Engineer: The target is the bacterial endoribonuclease YoeB: MAVLFPPRDDPARLIVLDEQVLADLTYWIRTEPRTAMRIVQLIEHASRDPLQGIGKPEPLKHRGADYWSRRITQEHRLVYLVRSDRVVFIQARYHY

The starting minibinder is: MSEEEKEEEKEKAKEIYEEMAKKAAAEGKPPIIPVVDNGNLSLILYPEPGGSPKEALDDLLEMQIEVVKRLN

Computed backbone of the complex, before any changes:
């Protein structure tokens, strides 16, 4: 058997918050704190189960292998990169 | 915002993250580690194996709110 889906939470992945995501959270805390709270919720869910769950996770094939997005709002996306040992959160404002 | 102002704010934020990370570690909270790579700041969170990252992310949100207060 090659694959078990969905993956279990074992082992835990590191959570990496890139500079742009930190800046985007600053923006949302200043301007619309409920959106900041939703972004943290999405990060939590994506960290436990990167490929499914809230926010309609979608692969971003043109960005590169293992890049994913989840919807924050109609206009804004959480973009992240899935690795075996970590999930790297790249951007939490705008959509590309 | 000028490039100088952006760089100064980034350096101030880094100092705040480092200060708050030391305080959290002293309190026994999950570690939040600031890392600088090629001038870019990231935060690394270490969730417990098999556990939920919720506590670490709640701590992150509180940290971000404090950073915003101190940058204003």
């Amino acid at each position: 058997m090659a694959v078990l889906f969905p993956p279990r939470d074992d082992p835990a992945r590191l959570i990496v918050l890139d500079e742009q995501v930190l800046a985007d959270l600053t923006y949302w805390i200043r301007t619309e704190p409920r959106t900041a709270m939703r972004i943290v919720q999405l990060i939590e869910h994506a960290s436990r189960d990167p490929l499914q769950g809230i926010g309609k996770p979608e692969p971003l094939k043109h960005r590169g292998a293992d890049y994913w997005s989840r919807r924050i709002t109609q206009e804004h996306r959480l973009v992240y990169l899935v690795r075996s040992d970590r999930v790297v959160f790249i951007q939490a404002r705008y959509h590309y | 915002m000028s490039e100088e102002e952006k760089e100064e704010e980034k350096e101030k934020a880094k100092e705040i993250y480092e200060e708050m990370a030391k305080k959290a570690a002293a309190e026994g909270k999950p570690p939040i580690i600031p890392v600088v790579d090629n001038g870019n700041l990231s935060l690394i969170l270490y969730p417990e194996p098999g556990g939920s990252p919720k506590e670490a992310l709640d701590d992150l949100l509180e940290m971000q709110i404090e950073v915003v207060k101190r940058l204003n």

Where do they meet?

Analyst: The binder's second strand pairs with the target strand running from Leu14 to Leu17. Its second helix lies across target side chains including Leu17, Leu25, Ile29 and Val40. All structures here are predicted, and each verdict on binding is computed from them, not measured.

Engineer: Starting with that binder as the reference, what about replacing its leucine 71 with methionine?

Analyst: It is predicted to be harmless. Leu71 only grazes target Arg30, and methionine finds no lasting contact, so little seems at stake. The reference stays.

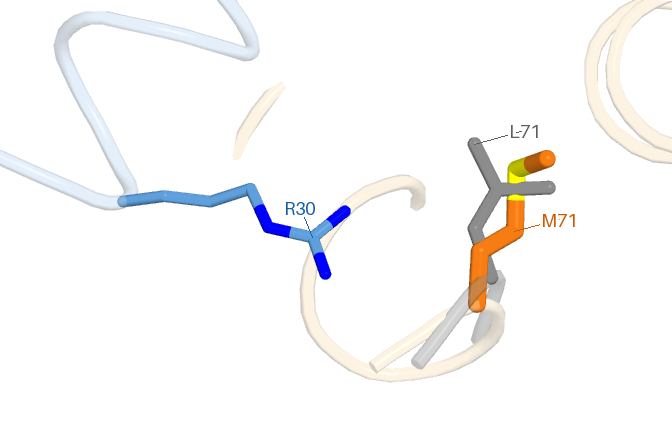
Leucine 71 to methionine near target Arg30, with the old side chain gray, the new orange and target residues blue. The close-ups each come from a single predicted structure, whose polar contacts are dashed; the text counts only contacts that most of the models share.

Engineer: Lysine 10 to glutamate, glutamate 48 to alanine, leucine 61 to isoleucine and valine 68 to isoleucine?

Analyst: Computed binding goes down. Both isoleucines keep their predecessors' contacts, and position 48 stays out of contact. Position 10 trades a salt bridge with target Glu19 for like-charge repulsion, a plausible but unisolated cause.

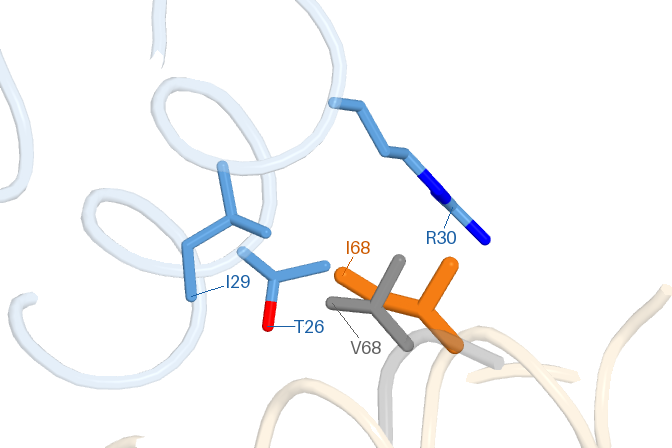
Valine 68 to isoleucine, with target Thr26, Ile29 and Arg30.

Engineer: Lysine 54 to histidine?

Analyst: Predicted binding holds level. Histidine still rests against target Glu44 and adds a hydrogen bond to it, without evident benefit, so lysine stays.

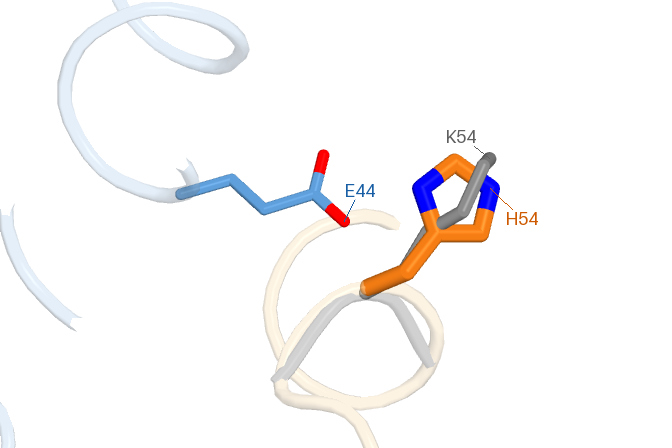
Lysine 54 to histidine, with target Glu44.

Engineer: Leucine 60 to glutamate?

Analyst: This mutant is predicted to bind far worse. Leucine lies against target Leu17, whereas glutamate holds no contact. The binder shifts, and its Leu45 loses that target residue too. A charge probably suits this hydrophobic patch badly.

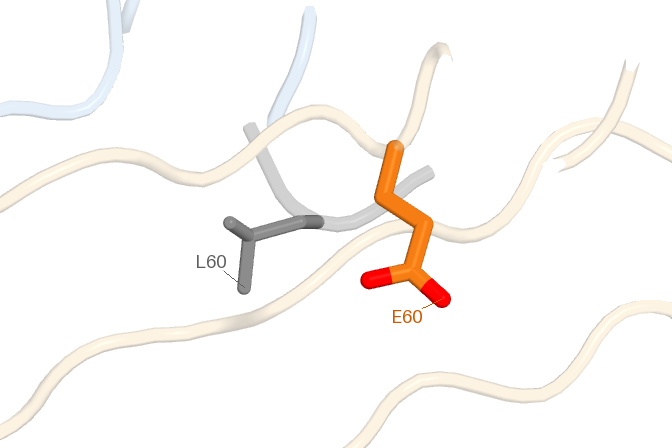
Leucine 60 to glutamate, with the old binder overlaid on the new pose.

Engineer: Leucine 43 to glutamate, isoleucine 44 to methionine, proline 47 to arginine and asparagine 72 to lysine?

Analyst: It ranks worse. The binder moves, and Glu43 forms a salt bridge with target Arg86, but the backbone hydrogen bonds to target Ile15, Leu17 and Glu19 disappear. Positions 47 and 72 also lose contact. The broken strand pairing probably outweighs the new bridge.

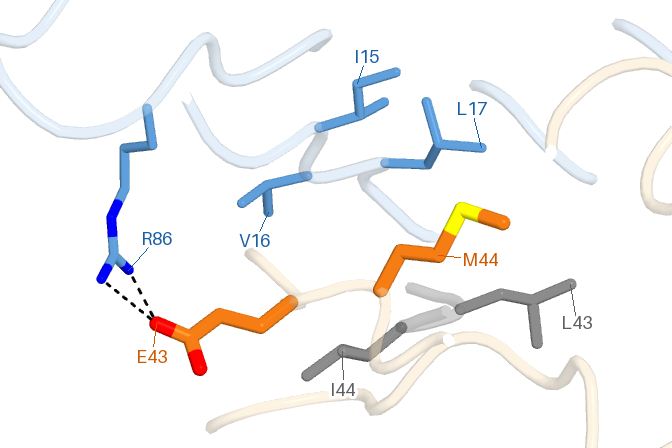
Leucine 43 to glutamate and isoleucine 44 to methionine, overlaid on the new pose, with target Ile15, Val16, Leu17 and Arg86.

Engineer: Leucine 45 to tyrosine, proline 47 to lysine, glutamate 48 to glutamine and leucine 57 to valine?

Analyst: That makes a poorer predicted binder. Lys47 gains a salt bridge with target Asp10, but Tyr45 loses target Leu17, and the shorter Val57 exchanges target Ile15 and Ile43 for Val40. New polar contacts may not repay the lost hydrophobic packing.

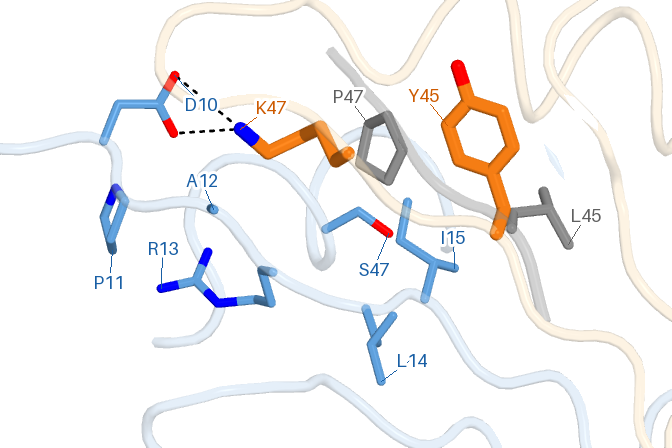
Proline 47 to lysine and leucine 45 to tyrosine, with target Asp10 through Ile15 and Ser47.

Engineer: Isoleucine 33 to lysine?

Analyst: It is predicted to bind better and becomes the reference. Neither side chain on this first strand keeps contact with the target, and binder Ser42 loses its hydrogen bond to target Asp18. The contacts do not explain the gain.

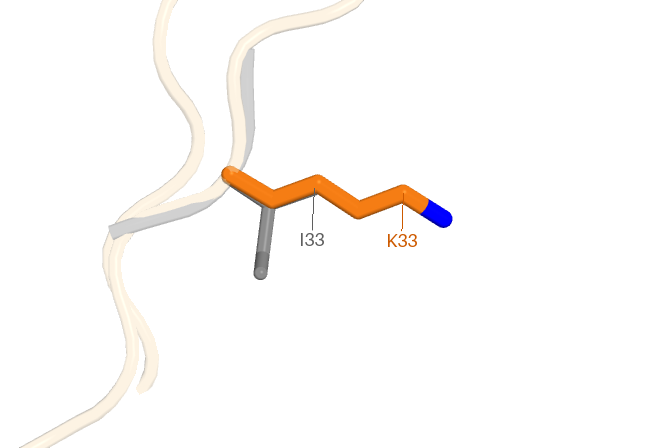
Isoleucine 33 to lysine, with no target residue close enough to draw.

Engineer: Tyrosine 17 to lysine?

Analyst: Computed binding goes down sharply. Both residues reach target Leu22 from the first helix, but a flexible, charged chain probably covers it less well than an aromatic ring. Binder Asn72 also loses its hydrogen bond to target Arg30.

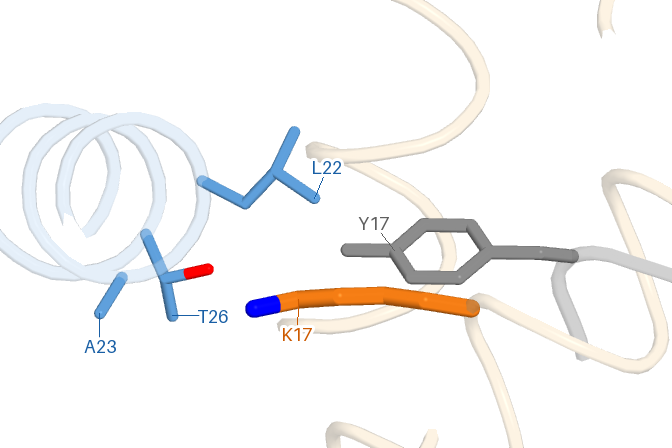
Tyrosine 17 to lysine, with target Leu22, Ala23 and Thr26.

Engineer: Tyrosine 46 to valine, proline 47 to alanine, serine 52 to glutamate and leucine 71 to isoleucine?

Analyst: The set is predicted to be harmful. Val46 keeps target Leu14, but Ala47 gives up proline's packing against target Ala12 and Ile15. Glu52 pairs with target Arg48 while sitting near the like-charged Glu44. The loosened loop or that repulsion could be responsible.

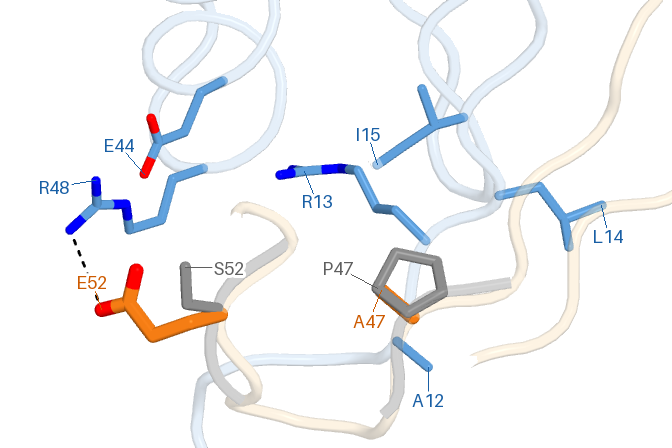
Proline 47 to alanine and serine 52 to glutamate, with target Ala12 through Ile15, Glu44 and Arg48.

Engineer: Serine 42 to threonine, tyrosine 46 to glutamine, leucine 60 to phenylalanine and glutamate 62 to lysine?

Analyst: This is a better predicted binder, and the reference now carries all four replacements alongside Lys33. Phe60 spans target Leu17, Leu22 and Leu25, where leucine reached only Leu17. Thr42 just brushes the target, Gln46 keeps target Leu14, and Lys62 makes no lasting contact. Fuller hydrophobic coverage is an appealing explanation, though no mutant isolates it.

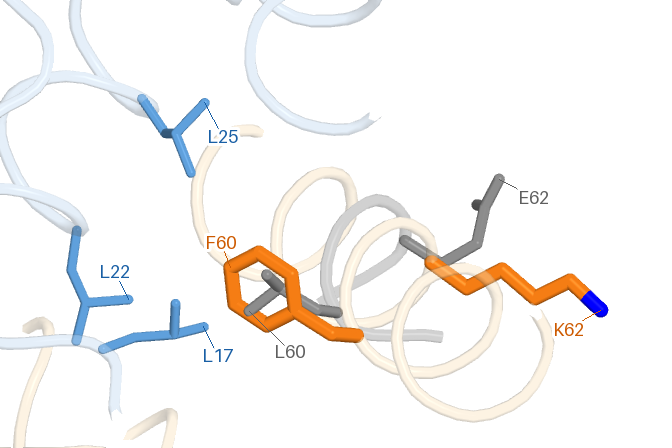
Leucine 60 to phenylalanine and glutamate 62 to lysine, with target Leu17, Leu22 and Leu25.

Engineer: Leucine 43 to valine?

Analyst: It is predicted to bind worse. Valine keeps the backbone bond to target Leu17 and touches both that residue and Leu22, while binder Leu61 loses target Met37. The contacts offer no clear cause, though the shorter side chain may fit less snugly.

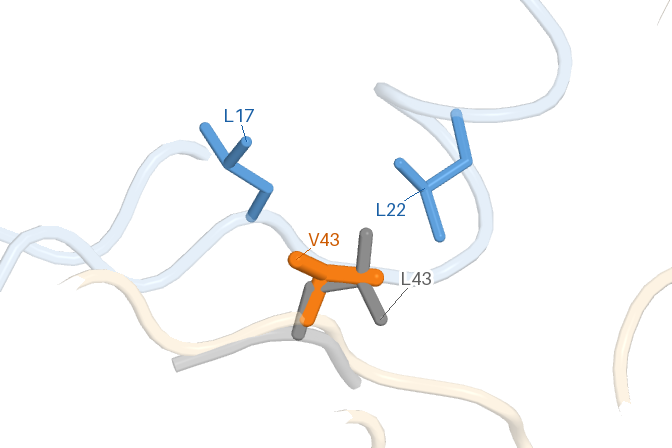
Leucine 43 to valine, with target Leu17 and Leu22.

Engineer: Asparagine 40 to arginine, threonine 42 to serine, leucine 45 to methionine and isoleucine 65 to tyrosine?

Analyst: It ranks about the same, so the reference stands. Arg40 adds salt bridges to target Asp18 and Glu19, Met45 preserves leucine's contacts, and Tyr65 settles against target Ile29. Exposed salt bridges compete with water, which may limit their value.

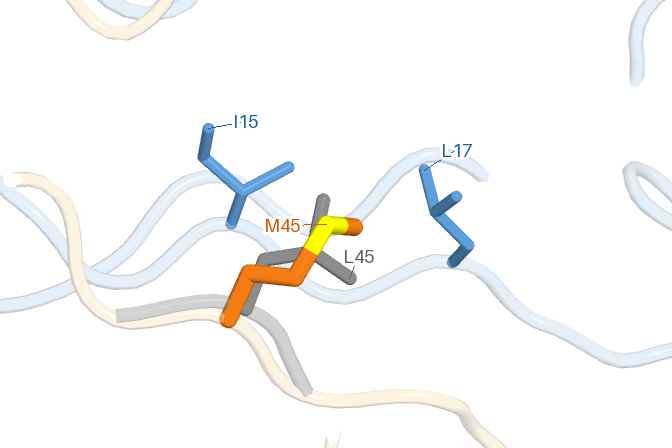
Leucine 45 to methionine, with target Ile15 and Leu17.

Engineer: Glutamate 9 to leucine?

Analyst: The replacement is predicted to be harmful. In the reference, Glu9 forms a salt bridge with target Arg30, while leucine makes no stable contact. That charge pair probably helps secure the first helix.

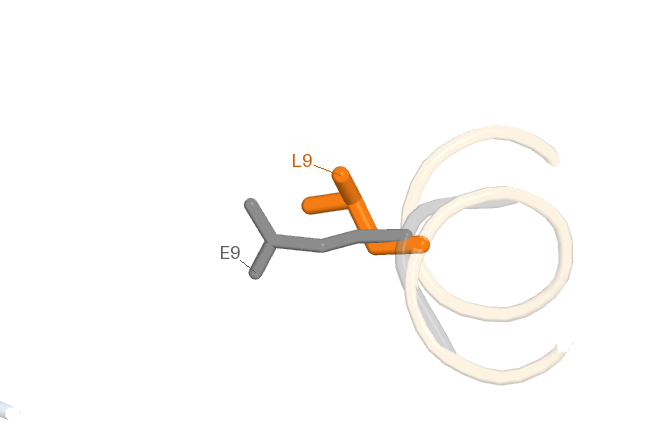
Glutamate 9 to leucine, with the old binder overlaid on the new pose.

Engineer: Leucine 45 to aspartate, phenylalanine 60 to isoleucine, leucine 61 to aspartate and isoleucine 65 to threonine?

Analyst: It ranks far worse, with no reliable placement on the target, so new contacts cannot be read. Leu45 and Leu61 had covered target Ile15, Leu17 and Met37. Putting charges there while removing the ring at 60 probably undermines the hydrophobic core.

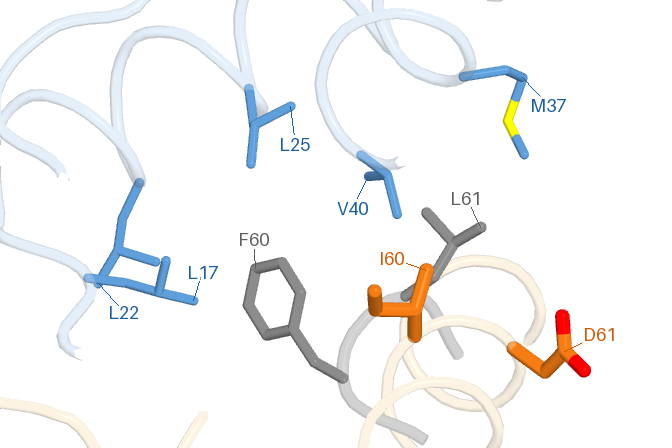
Phenylalanine 60 to isoleucine and leucine 61 to aspartate, overlaid on the earlier pose, with target Leu17, Leu22, Leu25, Met37 and Val40.

Engineer: Asparagine 40 to glutamate?

Analyst: Computed binding is essentially unchanged, and asparagine stays. Glutamate also lies against target Glu19, despite their like charges, suggesting that this position is tolerant.

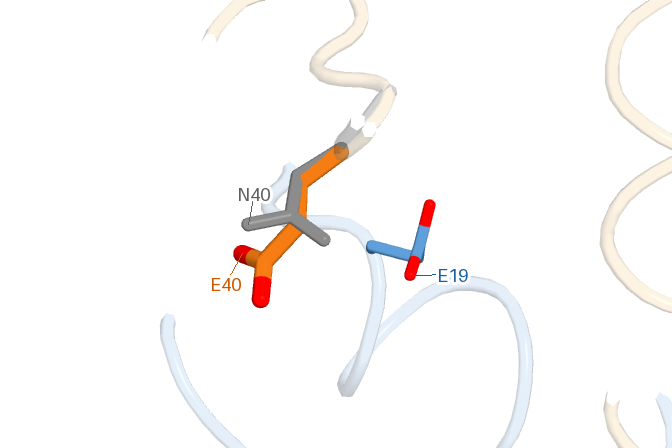
Asparagine 40 to glutamate, with target Glu19.

Engineer: Glutamate 9 to arginine, leucine 43 to glutamate, lysine 54 to arginine and leucine 57 to serine?

Analyst: This is a much poorer predicted binder, and its position on the target is uncertain. It removes the acidic partner of target Arg30, plus the leucines covering target Leu22, Ile15 and Ile43. Any of those losses could contribute.

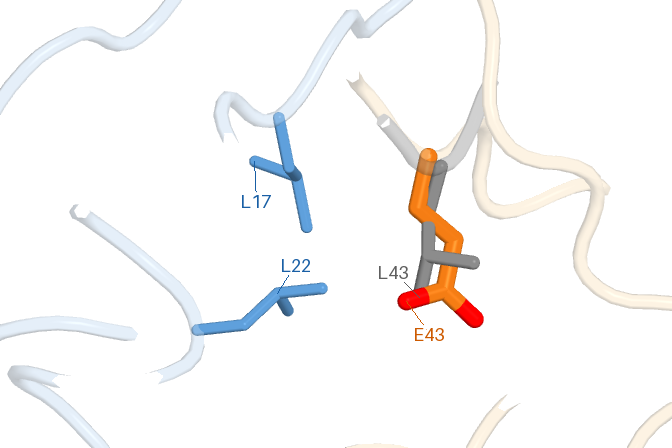
Leucine 43 to glutamate, with target Leu17 and Leu22.

Engineer: Lysine 10 to glycine, asparagine 40 to lysine, leucine 61 to methionine and leucine 71 to tryptophan?

Analyst: Computed binding goes down steeply. Gly10 loses the salt bridge with target Glu19, and binder Glu9 loses target Arg30. Met61 moves from target Met37 to Ile29, Ala36 and Val40, while Lys40 and Trp71 add little. Glycine may also loosen the first helix, but the effects cannot be separated.

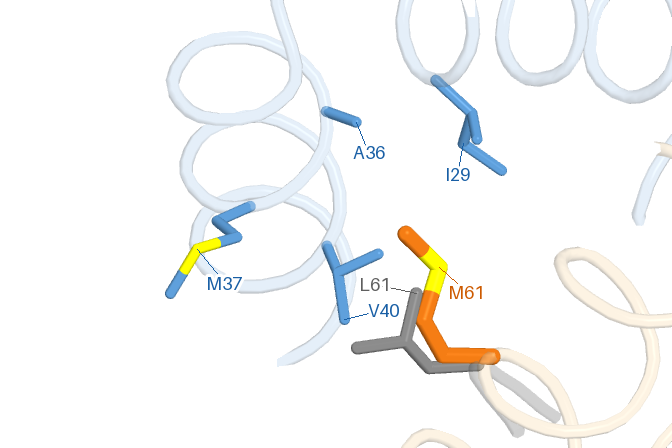
Leucine 61 to methionine, with target Ile29, Ala36, Met37 and Val40.

Engineer: Which design is best overall?

Analyst: The one carrying Lys33, Thr42, Gln46, Phe60 and Lys62, which is predicted to bind far better than the start, with a confidently modelled interface: MSEEEKEEEKEKAKEIYEEMAKKAAAEGKPPIKPVVDNGNLTLILQPEPGGSPKEALDDFLKMQIEVVKRLN

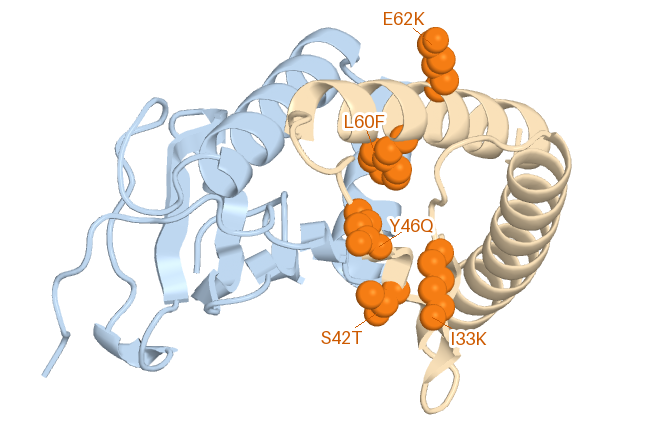
The final complex, with the target pale blue, the binder pale orange and side chains that differ from the start as orange spheres.

Engineer: What does this target want from a binder?

Analyst: The predictions favor a strand whose positions 41, 43 and 45 form backbone bonds with target Glu19, Leu17 and Ile15. Around it they favor hydrophobic packing: leucine at 43, leucine or perhaps methionine at 45, tyrosine at 17 and phenylalanine at 60. Leucines at 57 and 61 and proline at 47 look worth keeping, though they change only in groups. Binder Gln64 and Val68, near target Thr26 and Ile29, complete the modelled interface.

Among charges, the predictions favor Glu9 facing target Arg30, probably Lys10 facing target Glu19, and Lys33 for reasons that remain unclear. Positions 40, 54 and 71 accept the single replacements tried. The changes to avoid are charges in the hydrophobic patch, a shorter side chain at 43, and new salt bridges that come at the expense of packing or strand pairing.